# Nanobody replacements against SecB

The target is preprotein translocase subunit SecB from a Clostridiales bacterium.

Target sequence: MPTTSFKGYNIVEFSFANKLPPGAQIQLENKYQFNVKYASNKTCVGEMSIRVADRSNAESFFVSLLLRGVFTFTPGTAKEEIHIETYKTLFPYARAYISTVTAGAGIPPIIIPEVDIESQSIYRFDIKPKDS

Starting nanobody, numbered sequentially along the chain: QVQLQESGGGLVQAGGSLRLSCAASGTTDNILIMGWYRQAPGKERELVAGIFDIGTPEYADSVKSRFTISRDNAKNTVYLQMNSLKPEDTAVYYCAADFLGDDGKTYWGQGTQVTVSS

Predicted structure:
Amino acid sequence: MPTTSFKGYNIVEFSFANKLPPGAQIQLENKYQFNVKYASNKTCVGEMSIRVADRSNAESFFVSLLLRGVFTFTPGTAKEEIHIETYKTLFPYARAYISTVTAGAGIPPIIIPEVDIESQSIYRFDIKPKDS
Amino acid sequence: QVQLQESGGGLVQAGGSLRLSCAASGTTDNILIMGWYRQAPGKERELVAGIFDIGTPEYADSVKSRFTISRDNAKNTVYLQMNSLKPEDTAVYYCAADFLGDDGKTYWGQGTQVTVSS
Repeated sequence: MPTTSFKGYNIVEFSFANKLPPGAQIQLENKYQFNVKYASNKTCVGEMSIRVADRSNAESFFVSLLLRGVFTFTPGTAKEEIHIETYKTLFPYARAYISTVTAGAGIPPIIIPEVDIESQSIYRFDIKPKDS
Repeated sequence: QVQLQESGGGLVQAGGSLRLSCAASGTTDNILIMGWYRQAPGKERELVAGIFDIGTPEYADSVKSRFTISRDNAKNTVYLQMNSLKPEDTAVYYCAADFLGDDGKTYWGQGTQVTVSS
């Protein structure tokens, strides 16, 4: 049985700008943040923030997304495990949303790469007891 | 000061219906889940149904298809429509509200009795 159960998501905020002239060369830079907030010993919310922007003109070309997912989890599950599972569950929805809206905006769809969650600035693996 | 006001309990014959209501007052902050628990004599309190602020419901297996939970965010009110009631549903029903945050605090109503006669 999975340690988390996905209950749904919603887009909290989305914004898009494309003010570059036609034919402009774009060099994308991606920034990801992920945080988990807890409501009880079995319920939590994952908040995924993603910004894709042109390195040189970050305010002239960007996609910014705040996505929020709601989960339950087995009581007693380590928070590190919950963060990993909830991130992996939510990431495909964020990727799909960004590719869909950029394709609908008349540009080549942007497909964001999945990053190793261990390297995220708001997320770390502390020393924890494990039964292995 | 969060307060939960329950209503709608009572006595009903098996197969009948009841609708419970619970209004939250004293806050508009971060009510992630509102829902219902029940406790029959000699048993532990158990989850009956909950509903997330995004509208997703959750039900105990014993009440699926018979109970429907809904939420009116404008009124900070949760409802439980209980259909096809069985004597096993007899219990005190408690409204509960969980807030998003690290405090983990659950707020409880005083309970309303539901009695289902055979």

All structures and effects on binding described here are predicted, and none has been measured.

## Round 1: F52D

With F52D in the binder's CDR2, predicted affinity is lower, and the starting sequence remains the working design. F52 lies against target strand residues K7, T43 and V70, whereas the variant has no reliable placement. A short, charged aspartate probably cannot replace the nonpolar surface of the ring.

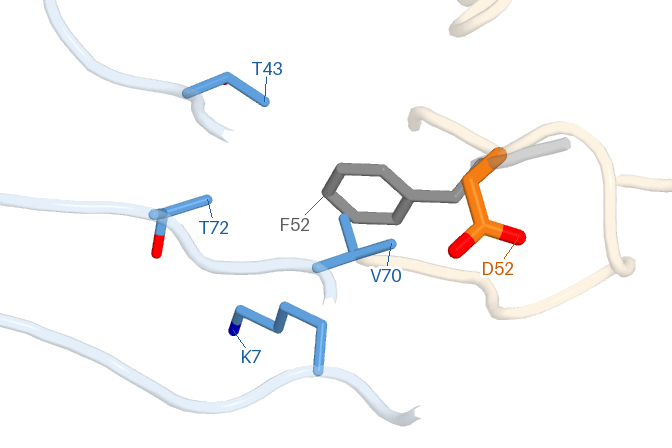
F52D, overlaid on the earlier pose, with the old side chain in gray, the new one in orange and target K7, T43, V70 and T72 in blue. Here and below, any dashes link polar atoms that lie close in one sampled model; the text counts only contacts that most of the models share.

## Round 2: L32F/E58L/G101F

L32F/E58L/G101F comes out behind in the prediction and is dropped. In the working design, L32 in CDR1 nestles against target A39, T43 and V45, E58 in CDR2 touches target K7, and G101 in CDR3 forms a backbone hydrogen bond with target Y38. The variant's position is uncertain. Crowding by the new rings or loss of the acid beside K7 could be responsible.

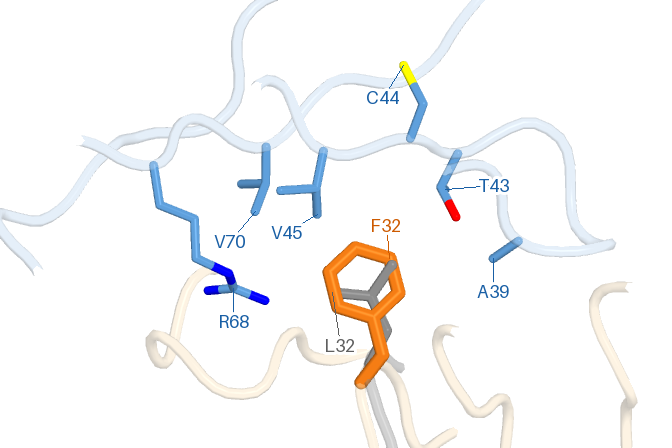
L32F beside target A39, T43, C44, V45, R68 and V70.

## Round 3: F99I

F99I makes the nanobody far more likely to bind, by the model, and joins the working design. Both side chains at this CDR3 position only graze target Y38 and A39. The gains appear elsewhere: binder L32 reaches target C44, binder D98 meets target A39, and the binder's framework Y37 hydrogen-bonds to target K42. The smaller, branched isoleucine may help indirectly by letting the loop settle.

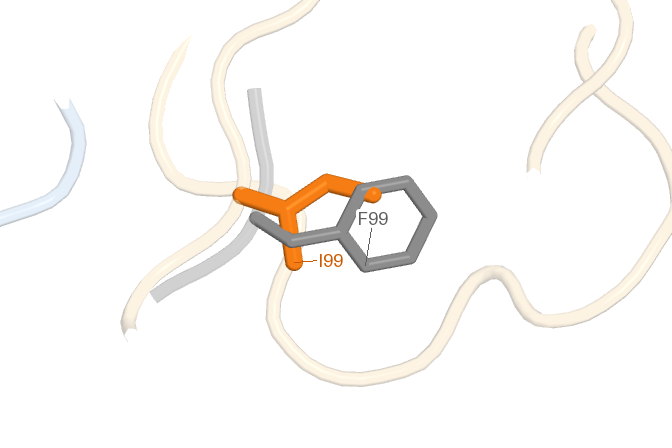
F99I, with no target residue near enough to be drawn.

## Round 4: E58N

E58N falls far behind in the prediction, so E58 stays. In the working design, this glutamate rests against target K7 and forms a salt bridge with it. The shorter, neutral asparagine holds no lasting contact, and binder D98 also loses its packing against target S40. Both charge and reach appear to matter beside this lysine.

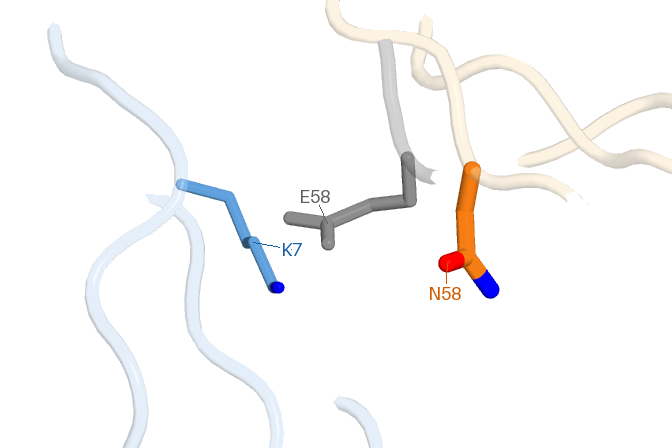
E58N beside target K7.

## Round 5: D98Q

Predicted affinity is lower with D98Q, which is set aside. D98 in CDR3 sits against target loop residues A39 and S40 and hydrogen-bonds to S40. Glutamine keeps the bond but loses the close fit. Although binder L100 gains target Y38, binder L32 loses target T43 and C44, and the bond from binder Y37 to target K42 disappears. The longer side chain seems to unsettle its neighbours.

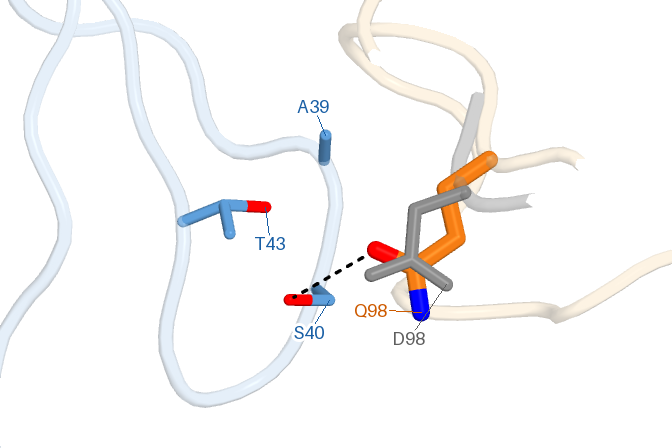
D98Q near target A39, S40 and T43.

## Round 6: G104E

G104E comes out ahead in the prediction and is carried forward. The CDR3 glycine merely brushes target S40 and N41. Glutamate lies along target Y38 and S40 and forms a salt bridge with K79 on a target helix. These additions apparently outweigh the loss of the hydrogen bond between binder Y37 and target K42.

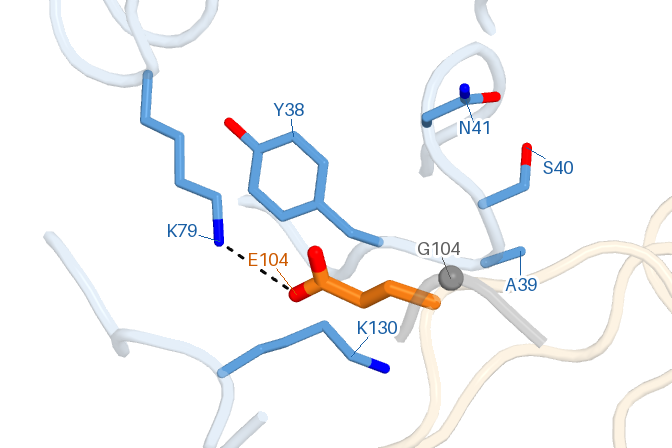
G104E among target Y38, A39, S40, N41, K79 and K130.

## Round 7: T56D/E104N

The pair T56D/E104N is much less likely to bind, by the model, and is not kept. T56 in CDR2 hydrogen-bonds to the backbone of target K7, while aspartate hardly reaches that residue. N104 gives up the glutamate's contacts with target Y38, S40 and K79. Either loss could explain the result.

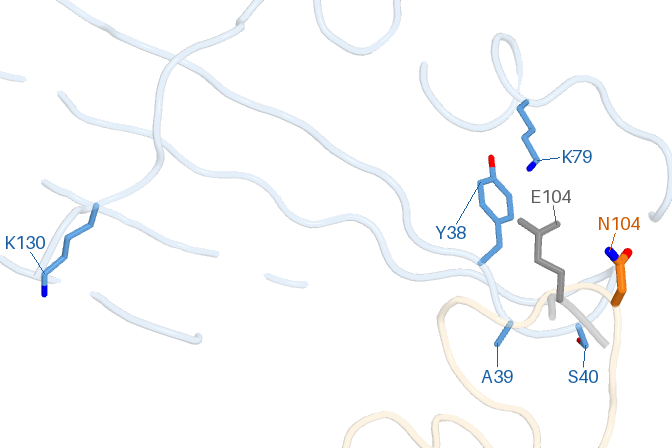
E104N near target Y38, A39, S40, K79 and K130.

## Round 8: E104I

For E104I alone, predicted affinity is much lower, and the working design is unchanged. The model cannot place this variant with confidence. Isoleucine cannot form the salt bridge with target K79, but neither could the original glycine, so its branched bulk may also fit the loop poorly.

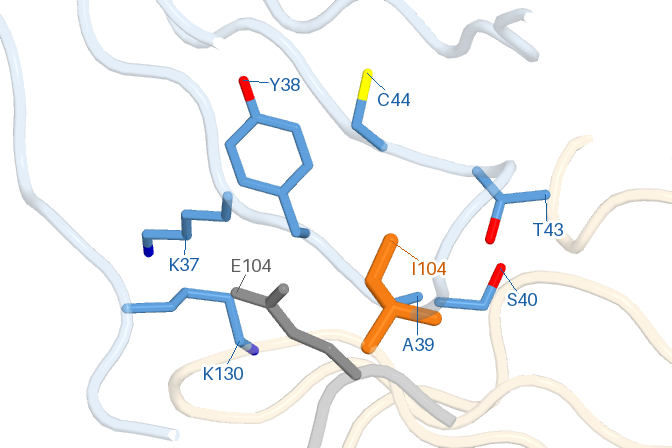
E104I, overlaid on the earlier pose, with target K37, Y38, A39, S40, T43, C44 and K130.

## Round 9: F52L/E104I

F52L/E104I ends up far behind in the prediction and is discarded. The binder shifts on the target. L52 keeps target K7 and V70 but loses T72, which F52 reaches in the working design. I104 lies against target K37, Y38, A39 and V45, without the bridge to K79.

Binder L47 gains target N41, and binder D98 and G101 gain hydrogen bonds to target S40 and K37, respectively. However, CDR2 loses the salt bridge from D53 to target R68, the contact of I54 with target V70, and the bond from T56 to target K7. The new contacts do not seem to compensate for these anchors.

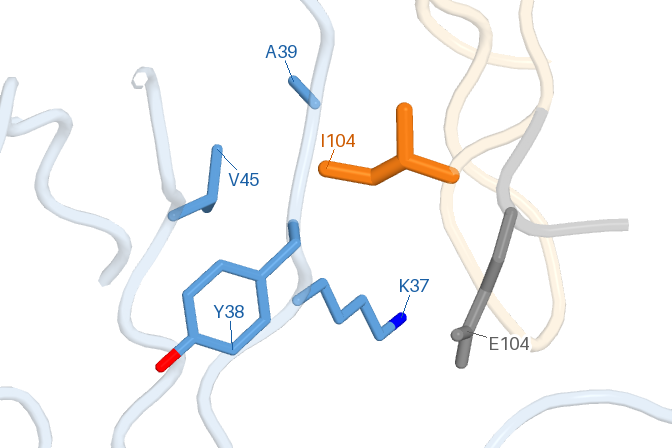
E104I, with the earlier binder overlaid on the new pose, near target K37, Y38, A39 and V45.

## Round 10: L100H/E104T

L100H/E104T gives a much lower predicted affinity, and neither replacement is retained. L100 in CDR3 normally covers target K37, Y38, A39 and V45, but the variant has no dependable pose. Histidine brings polarity to a largely nonpolar contact, while threonine removes the charge facing target K79. Their effects cannot be separated.

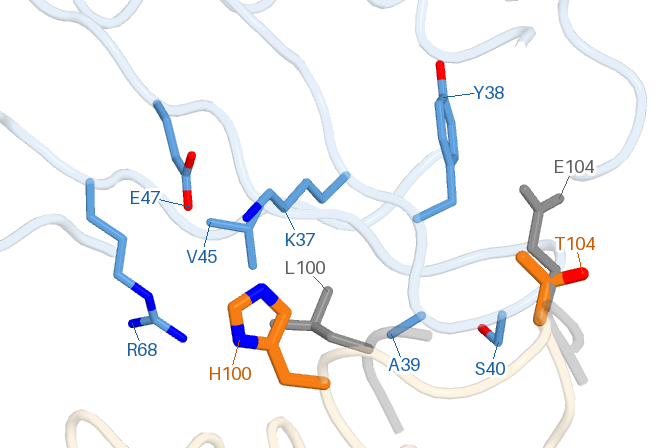
L100H/E104T with target K37, Y38, A39, S40, V45, E47 and R68.

## Round 11: L100G

With L100G, the model finds binding far less likely, so the leucine stays. Glycine leaves no side chain to cover target K37, Y38, A39 and V45, and the binder's placement becomes uncertain. This single replacement suggests that L100 is a hydrophobic anchor, though added loop flexibility may contribute.

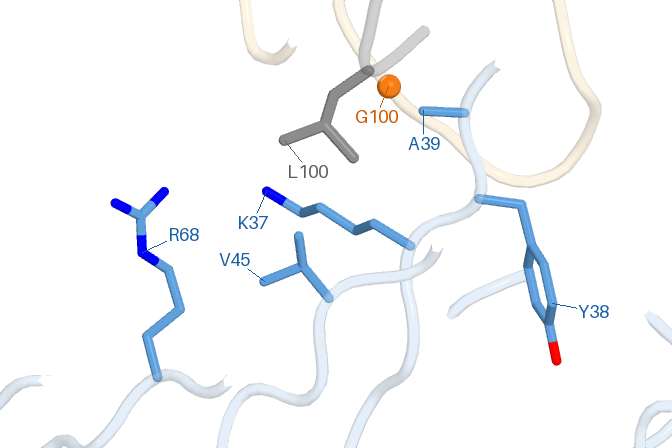
L100G near target K37, Y38, A39, V45 and R68.

## Round 12: F52V/G101R/E104D

F52V/G101R/E104D trails far behind in the prediction and is left out. No trustworthy pose emerges. Valine removes the ring facing target K7, V70 and T72, and arginine adds bulk where glycine skims target Y38. Aspartate keeps the charge at 104 but may be too short to reach target K79. No one replacement can be blamed.

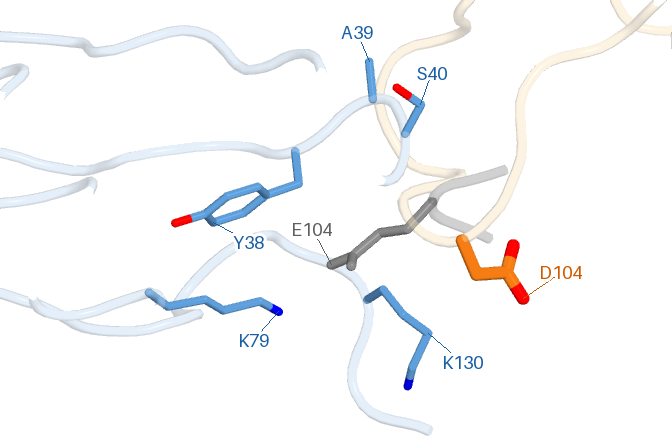
E104D with target Y38, A39, S40, K79 and K130.

## Round 13: F52H

F52H lowers predicted affinity sharply, and the working design keeps F52. The variant finds no convincing position on the target. Histidine is aromatic but smaller and more polar, so the patch formed by target K7, V70 and T72 probably favors a larger, more hydrophobic ring.

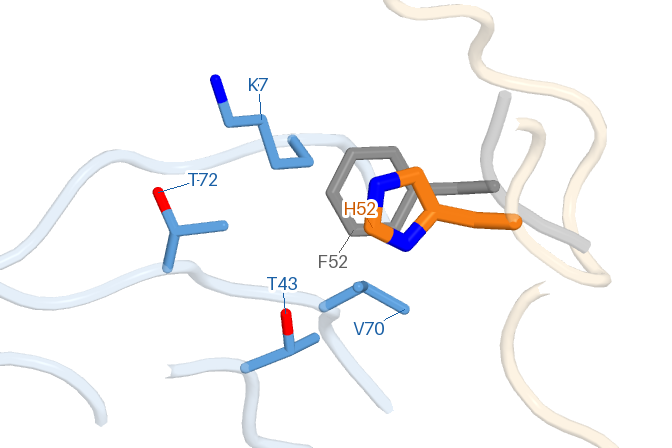
F52H facing target K7, T43, V70 and T72.

## Round 14: I33F/F52Y/P57T

I33F/F52Y/P57T comes out ahead in the prediction and becomes the working design. Y52 preserves the ring's contacts with target K7, V70 and T72. In CDR1, F33 loses isoleucine's faint touch on target T43, and neither residue at CDR2 position 57 holds a steady contact. Binder Y37 regains its hydrogen bond to target K42, and binder D98 reaches target T43. The benefit may be indirect, and it cannot be assigned to one replacement.

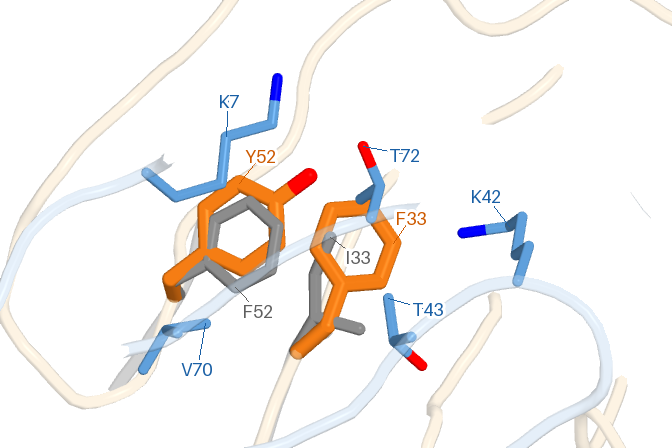
F52Y and I33F with target K7, K42, T43, V70 and T72.

## Round 15: Y52F/G101K

Predicted affinity is higher with Y52F/G101K, and both replacements are kept. The restored F52 meets target K7, V70 and T72 just as tyrosine does. K101, like glycine, only brushes target Y38, while binder E58 gains packing against target K7. These small differences do not clearly explain the improvement.

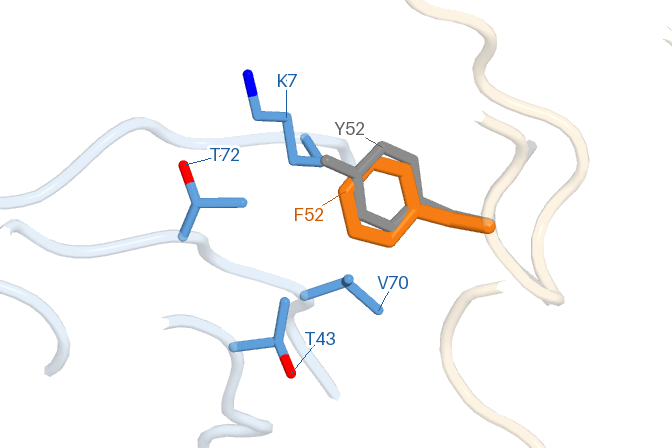
Y52F facing target K7, T43, V70 and T72.

## What this target favors

The best design carries I33F/P57T/F99I/G101K/G104E. It comes out far ahead of the start in the prediction, with a confidently modelled interface.

Final sequence: QVQLQESGGGLVQAGGSLRLSCAASGTTDNILFMGWYRQAPGKERELVAGIFDIGTTEYADSVKSRFTISRDNAKNTVYLQMNSLKPEDTAVYYCAADILKDDEKTYWGQGTQVTVSS

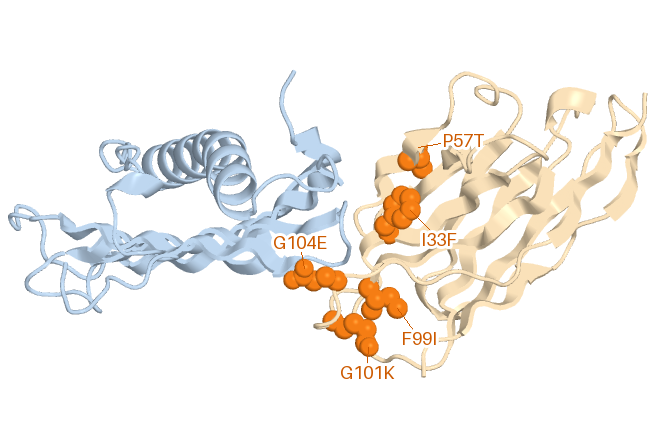
The final complex, with the target in pale blue, the binder in pale orange and side chains that differ from the start as orange spheres.

The predictions favor hydrophobic side chains over the target's strands. Binder position 52 suits phenylalanine or tyrosine against target K7, V70 and T72, and leucine at 100 covers target K37, A39 and V45. Binder L32 spans target A39, T43, C44, V45 and V70, while binder I54, never varied, meets target G8 and V70.

Around this core, the model favors acids that reach the target's basic residues: E58 to K7, E104 to K79, and the unvaried D53 to R68. A compact aspartate at binder 98 hydrogen-bonds to target S40 and T43. Further hydrogen bonds join binder T56, K105 and T106 to target K7, A39 and K42, respectively. Isoleucine is preferred over phenylalanine at binder 99, despite little direct contact.

The predictions argue against small or strongly polar residues at 52, removing the side chain at 100, lengthening 98 to glutamine, and exchanging the glutamates at 58 or 104 for neutral residues.